Mutating a Minibinder Against a Liverwort Protein

The surface that our binder covered was mostly helical, with a short stretch of loop at the end of the target's chain, and it mixed nonpolar side chains with polar and charged ones. It belonged to the Maintenance of Photosystem II under High light 2 C-terminal domain-containing protein of Marchantia polymorpha.

The target had this sequence: MPRFCLRLVSAAESIQKAVYELSKAGQALDSSDFSTASAVLGCNAWIVDVKAALSTVSKSAEEQNEADSFGTALASLQTAVSAKDTEGSKSAFVASASTLEKWSSLTGFSEQIKGL

We started from this 71-residue minibinder: VAEELIEELEKLLEEVDEADDEDELEALRSKASTIFKALKKKGGDEDLRFKYWRLYQQIQKKIMEKMRRLQ

Every structure and every effect on binding came from computation, and none was measured.

The binder presented mainly its third helix. F50 lay against the target's G26, L29, D30, K90 and F93, and W53 against V94, A97, E101 and L116. The binder's R54 and K40 formed salt bridges with the target's D30 and E101, respectively. Each variant was made from the best design so far, which we called the parent, and compared with it. Mutations always refer to the binder.

1. Per the model, R49K moved binding neither up nor down. Arginine at this third-helix position had touched the target's V94 and hydrogen-bonded to S98. Lysine kept only the V94 contact, so the hydrogen bond seemed dispensable. The parent stayed.

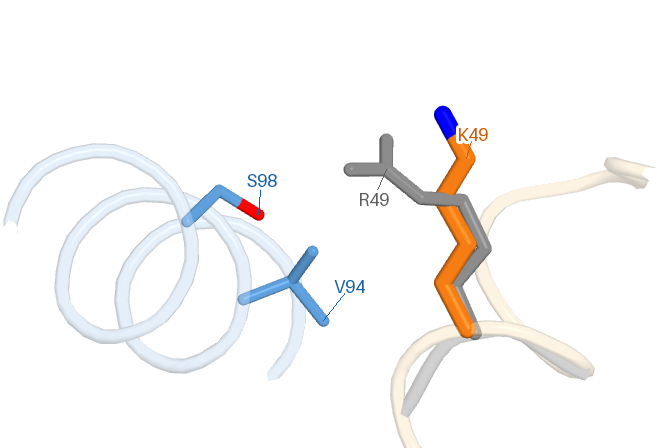
R49K beside target V94 and S98, with the old side chain gray, the new one orange and target residues blue, as in all the close-ups. In every panel, a dashed line is a polar contact in that particular model; only those that persist from model to model count as bonds in the text.

2. When F36K was introduced into the second helix, predicted binding held steady. Phenylalanine had only grazed the target's E101 and L116, whereas lysine formed a salt bridge with E101. The binder's K40 already paired with that glutamate, so another positive partner may have added little. We kept the parent.

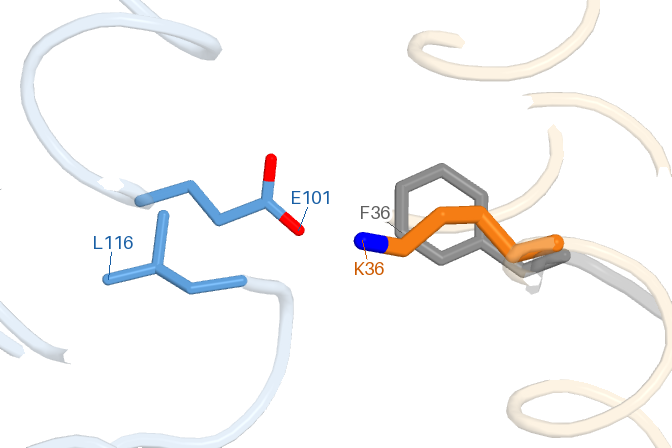
F36K with target E101 and L116.

3. The variant with I35V, R54S and Q57M was predicted to bind more tightly than the parent. Position 35 had no steady target contact before or after. S54 gave up arginine's salt bridge to the target's D30 and touched just G26. Glutamine at 57 had rested against S23, while methionine also reached the nonpolar V19, L22 and F93 and made a backbone hydrogen bond to S23. Covering that greasy patch was a plausible source of the gain, though no variant separated the mutations. All three were carried forward.

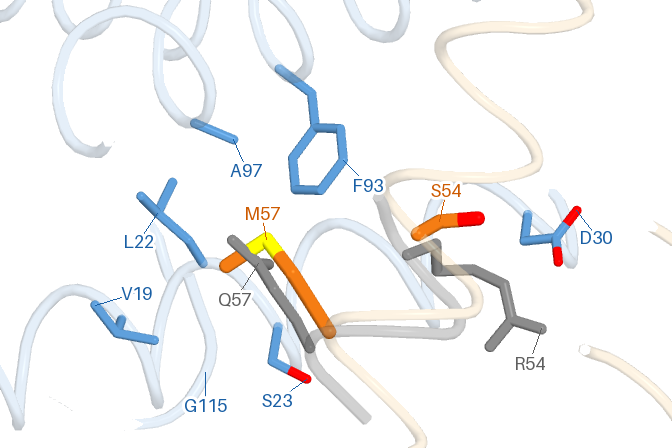
Q57M and R54S with target V19, L22, S23, D30, F93, A97 and G115.

4. Carrying R49D, K61Q and M64A, the binder was expected to attach less firmly. D49 still touched the target's V94. Lysine at 61 had lain along Y20, S23 and K24, but glutamine kept only Y20, and alanine at 64 lost methionine's contact with K114. Thinner packing at this end of the helix may have been the cost, although the charge reversal at 49 could also have contributed. We dropped the set.

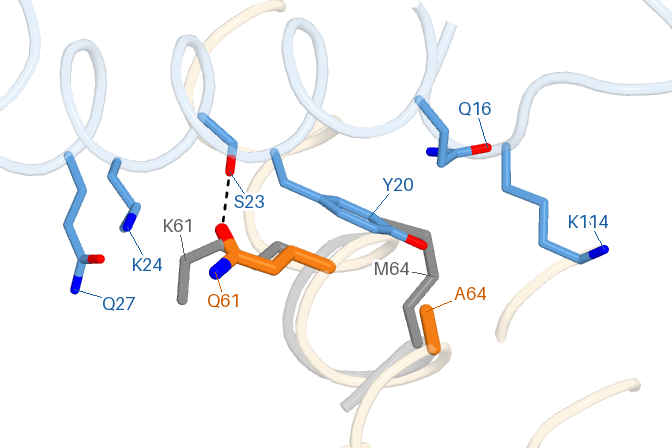
K61Q and M64A with target Q16, Y20, S23, K24, Q27 and K114.

5. Together, F50W, Y56F and E65M were a predicted loss for binding. Tryptophan kept phenylalanine's neighbors and added the target's G26. F56 lacked the hydroxyl that had bonded to the backbone of L116, and M65 could not keep glutamate's hydrogen bond to Y20. A salt bridge from the binder's K51 to the target's D30 also disappeared. Either the extra bulk or the missing polar contacts could have mattered, and the parent stayed.

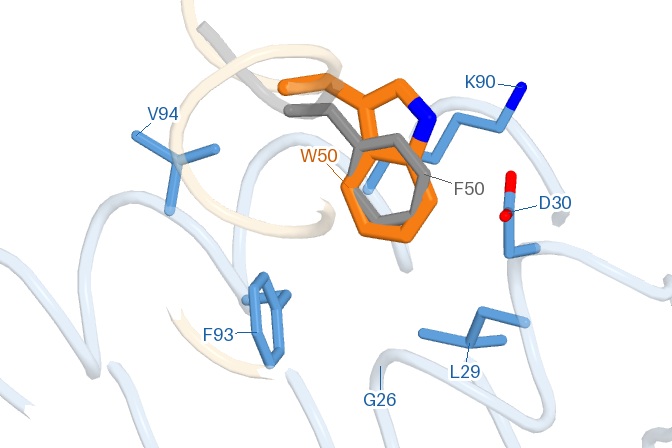
F50W with target G26, L29, D30, K90, F93 and V94.

6. In the model, binding after F50E moved sharply downward. Glutamate still touched the target's K90 and F93, but let go of L29 and V94 and brought a negative charge close to D30, which lost its salt bridge with the binder's K51. Repulsion and the loss of nonpolar contact probably acted together. F50 was retained.

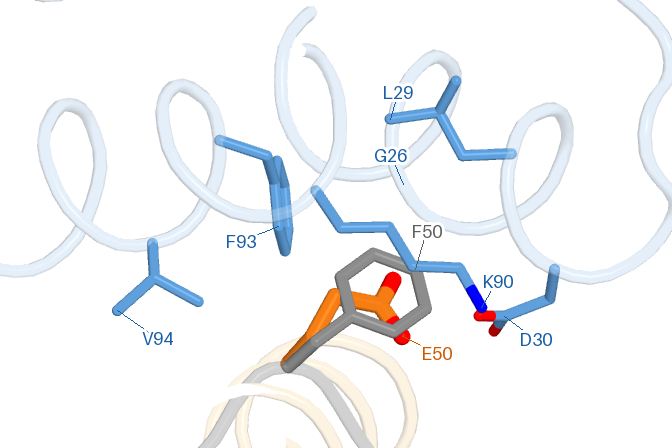
F50E with target G26, L29, D30, K90, F93 and V94.

7. With Q58E in the parent, computed binding was about the same. Glutamate preserved glutamine's contact with the target's Q27 and its backbone hydrogen bond to S23, and added a further bond to that serine. Such bonds often earn little, because they replace bonds to water. We kept Q58.

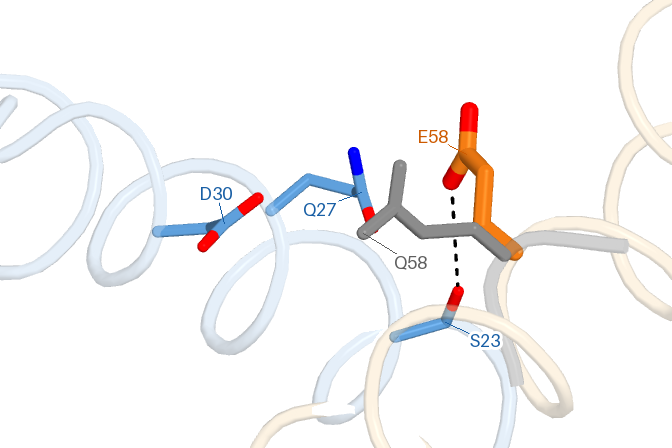
Q58E with target S23, Q27 and D30.

8. The prediction for R49V was a binder likely on par with the parent. Valine touched the target's V94 just as arginine had, which suggested that neither length nor positive charge was required here. The parent was unchanged.

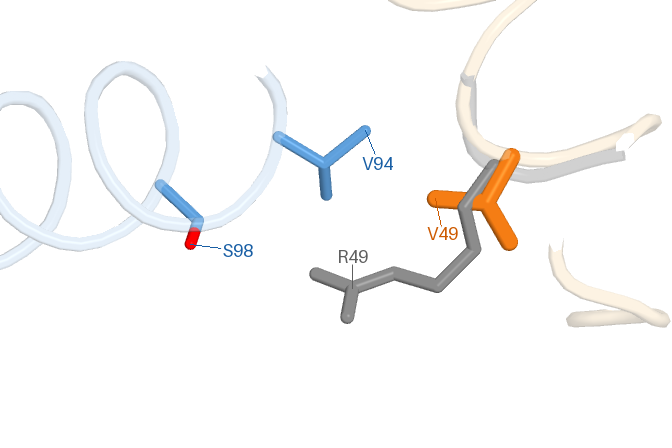
R49V with target V94 and S98.

9. Bearing K61M, the binder was predicted to hold the target more firmly. Lysine had contacted the target's Y20, S23 and K24. Methionine kept Y20 and S23, left K24, and reached V19 and K114. A flexible, uncharged chain probably suited the nonpolar surface of V19 and Y20, and it removed a positive charge from among the target's lysines. This variant became the parent.

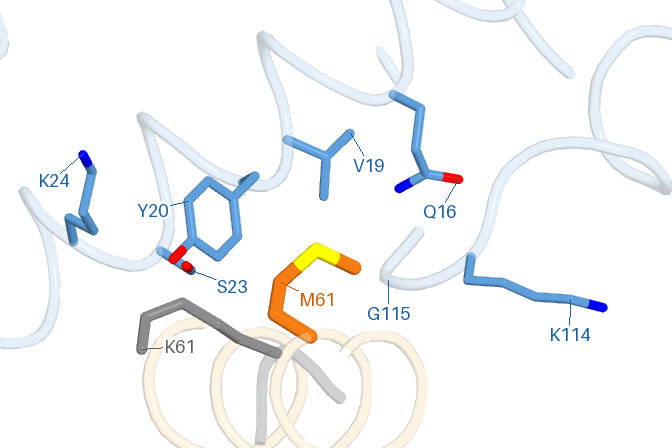
K61M with target Q16, V19, Y20, S23, K24, K114 and G115.

10. The combination of F50Y, Y56H and E65L was binding-neutral in the model. Y50 kept its ring against the target's L29, K90 and F93 and added hydrogen bonds to the backbone at G26 and D30. Meanwhile, H56 kept G115 but lost L116, and L65 touched Y20 without glutamate's hydrogen bond. Gains and losses may have canceled, or each may have been small. None of these mutations was adopted.

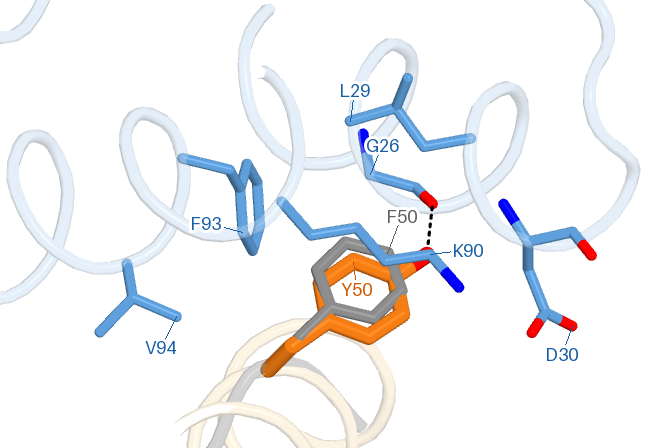
F50Y with target G26, L29, D30, K90, F93 and V94.

11. After M61W, modelled binding fell steeply. Of methionine's neighbors on the target, tryptophan retained Y20 and lost V19, S23 and K114. The broad, rigid ring apparently could not settle where the slender chain had, so being hydrophobic was not enough. M61 stayed.

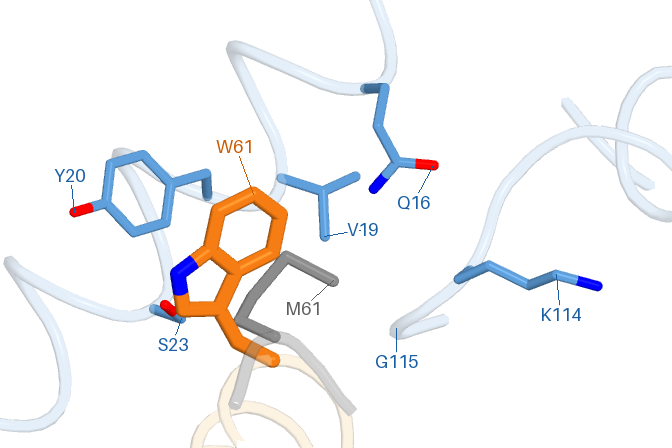
M61W with target Q16, V19, Y20, S23, K114 and G115.

12. When R29H, Y56I and M64T were introduced, predicted binding declined greatly. In the second helix, histidine lost arginine's contact with the target's K114, along with their like-charge pairing. Isoleucine at 56 gave up tyrosine's hold on G115 and L116, and position 64 traded Q16 for K114. A weaker grip on the target's terminal loop was one possible explanation, though no single mutation could be blamed. We kept the parent.

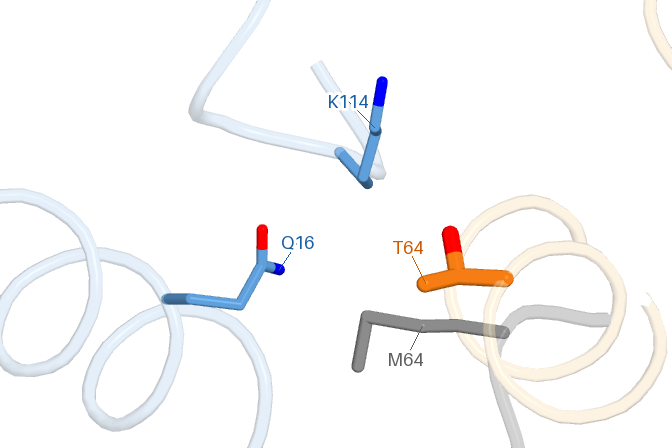
M64T with target Q16 and K114.

13. For R49L, W53L and Q58L, the computed verdict was a binder likely looser than the parent. L49 and L58 still touched the target's V94 and Q27, respectively. Tryptophan at 53, however, had spanned V94, A97, S98, E101 and L116, and leucine reached only V94. That shrunken footprint was the likeliest cause, though it was not tested alone. The set was discarded.

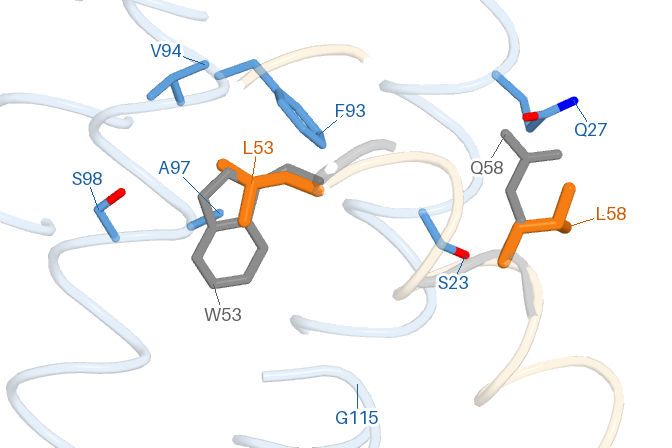
W53L and Q58L with target S23, Q27, F93, V94, A97, S98 and G115.

14. With F50G, the binder was expected to attach less firmly. Phenylalanine had nestled among the target's G26, L29, D30, K90 and F93, while glycine hardly brushed F93 and V94. A new salt bridge from the binder's D47 to K90 evidently did not make up for the missing ring, and glycine also tends to destabilize helices. The parent stayed.

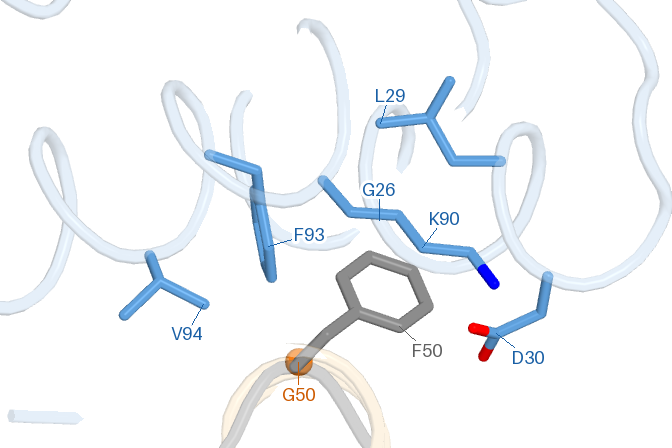
F50G with target G26, L29, D30, K90, F93 and V94.

15. M61N was a large predicted loss for binding. Asparagine touched the target's Y20 and S23 and hydrogen-bonded to the serine, but fell short of V19 and K114. Tryptophan had lost those same contacts, which suggested that reaching them mattered more than adding a polar bond. We retained M61.

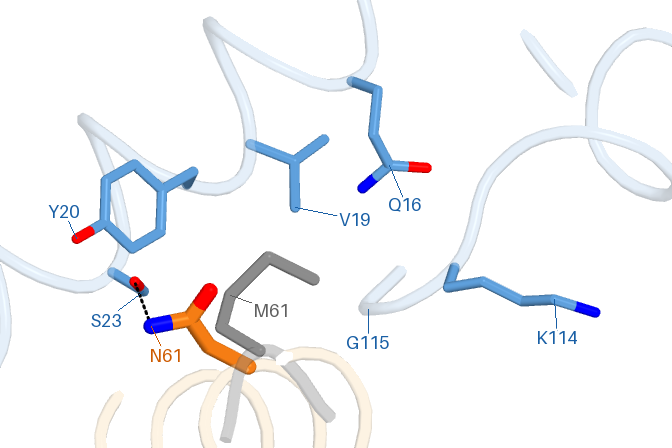
M61N with target Q16, V19, Y20, S23, K114 and G115.

16. According to the model, F50W on its own sent binding far downward. Tryptophan touched the same target residues as phenylalanine, so the local contacts did not explain the result. Farther away, the binder's R29 left the target's K114 and its E46 stopped resting against S91, perhaps because the larger ring nudged the binder. F50 stayed.

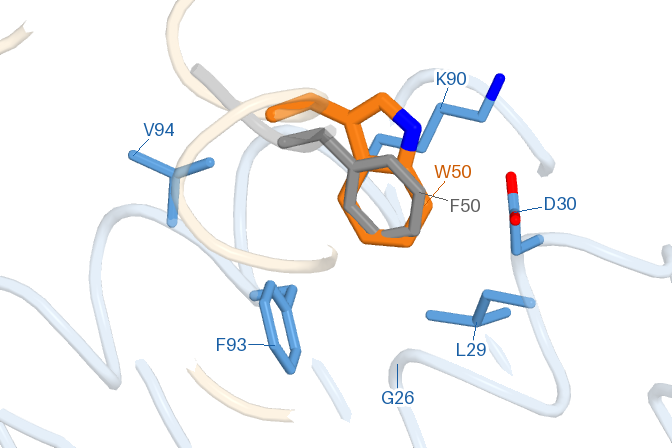
F50W with target G26, L29, D30, K90, F93 and V94.

17. Once F36M, K40N and R49Q were introduced, predicted binding declined steeply. M36 lost phenylalanine's faint contact with the target's L116, N40 lost lysine's salt bridge to E101, and Q49 still touched V94. The binder also shifted on the target, and its E46 lost the hydrogen bond to S91. The K40 bridge may have helped fix the binder's position, but this variant did not isolate it. We kept the parent.

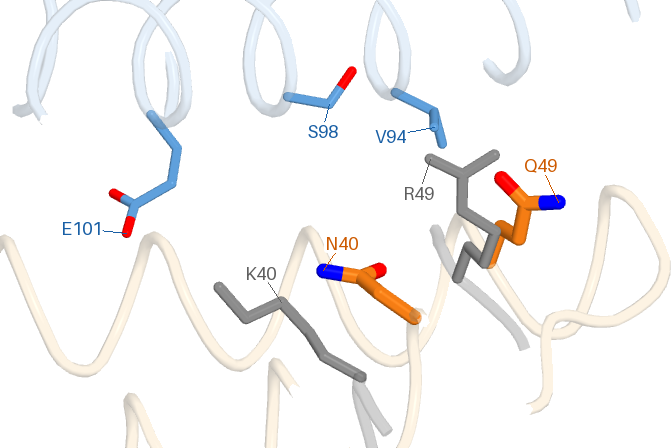
R49Q and K40N with target V94, S98 and E101.

18. The variant with E46H, R49F and W53F came out as likely much looser than the parent in the prediction. Histidine lost glutamate's hydrogen bond to the target's S91 and only skimmed the surface, while F49 kept the V94 contact. Of tryptophan's broad footprint at 53, phenylalanine retained just A97. The smaller ring and the lost bond were both plausible causes, and the set was dropped.

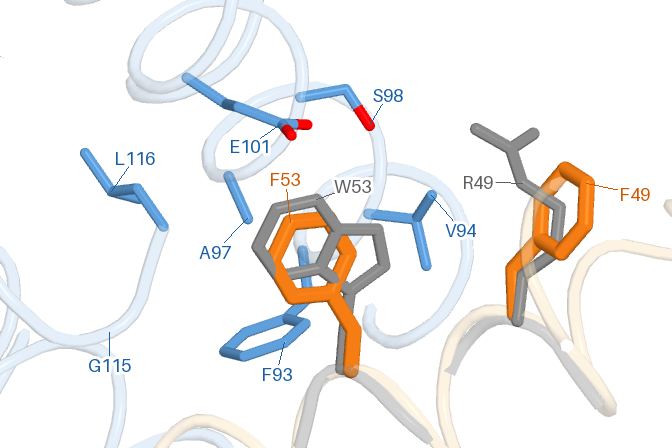
W53F and R49F with target F93, V94, A97, S98, E101, G115 and L116.

19. Carrying Q58N, the binder was expected to attach about as firmly as the parent. The shorter amide stayed against the target's Q27 and gained a hydrogen bond to it. As with glutamate here, an added polar bond brought no clear benefit, and we kept Q58.

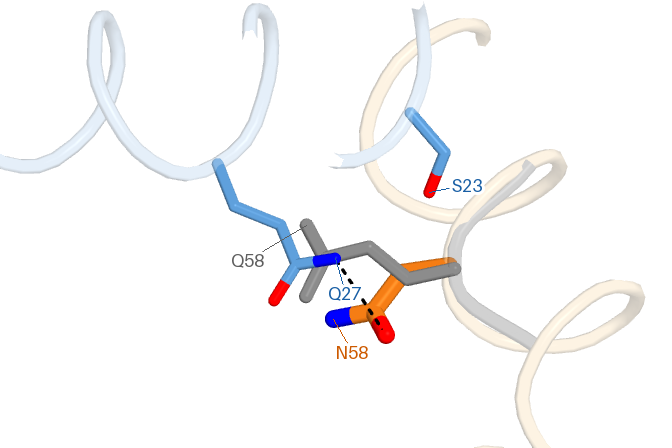
Q58N with target S23 and Q27.

The best design overall was variant 9, which carried I35V, R54S, Q57M and K61M. It was predicted to bind better than the starting design, and its interface was modelled with confidence.

Its sequence was: VAEELIEELEKLLEEVDEADDEDELEALRSKASTVFKALKKKGGDEDLRFKYWSLYMQIQMKIMEKMRRLQ

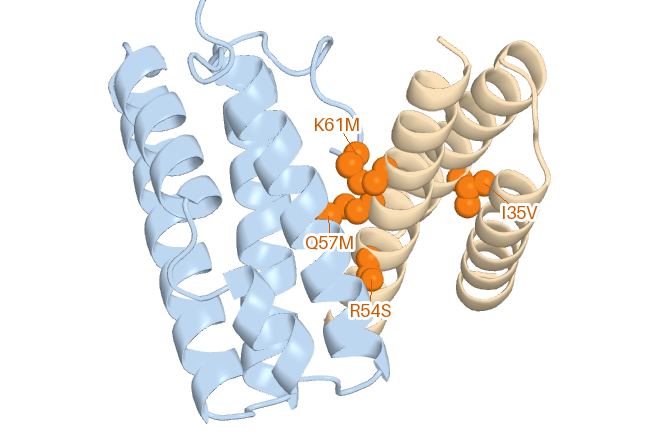
The whole final complex, with the target pale blue, the binder pale orange and the side chains that differ from the start as orange spheres.

So what did this target want? The predictions favored a row of well-fitted nonpolar side chains along the binder's third helix. Position 50 called for a phenylalanine-sized ring against the target's L29, K90 and F93, with tyrosine tolerated in one combination. Position 61 favored flexible methionine against V19 and Y20. On the evidence of combined mutations only, position 53 favored tryptophan across V94, A97 and L116, and position 57 favored methionine against V19, L22 and F93, accompanied by serine at 54.

Around that core, the best design kept the binder's K40 paired with the target's E101, E46 bonded to S91, and Y56 against the terminal loop, though none was mutated alone. Positions 49 and 58 were more forgiving, accepting lysine or valine and glutamate or asparagine, respectively. The predictions argued against glutamate, glycine or tryptophan at 50, against tryptophan or asparagine at 61, and, less directly, against shrinking W53. They gave little reward for extra hydrogen bonds or salt bridges, and favored side chains whose size and shape matched the target's nonpolar patches.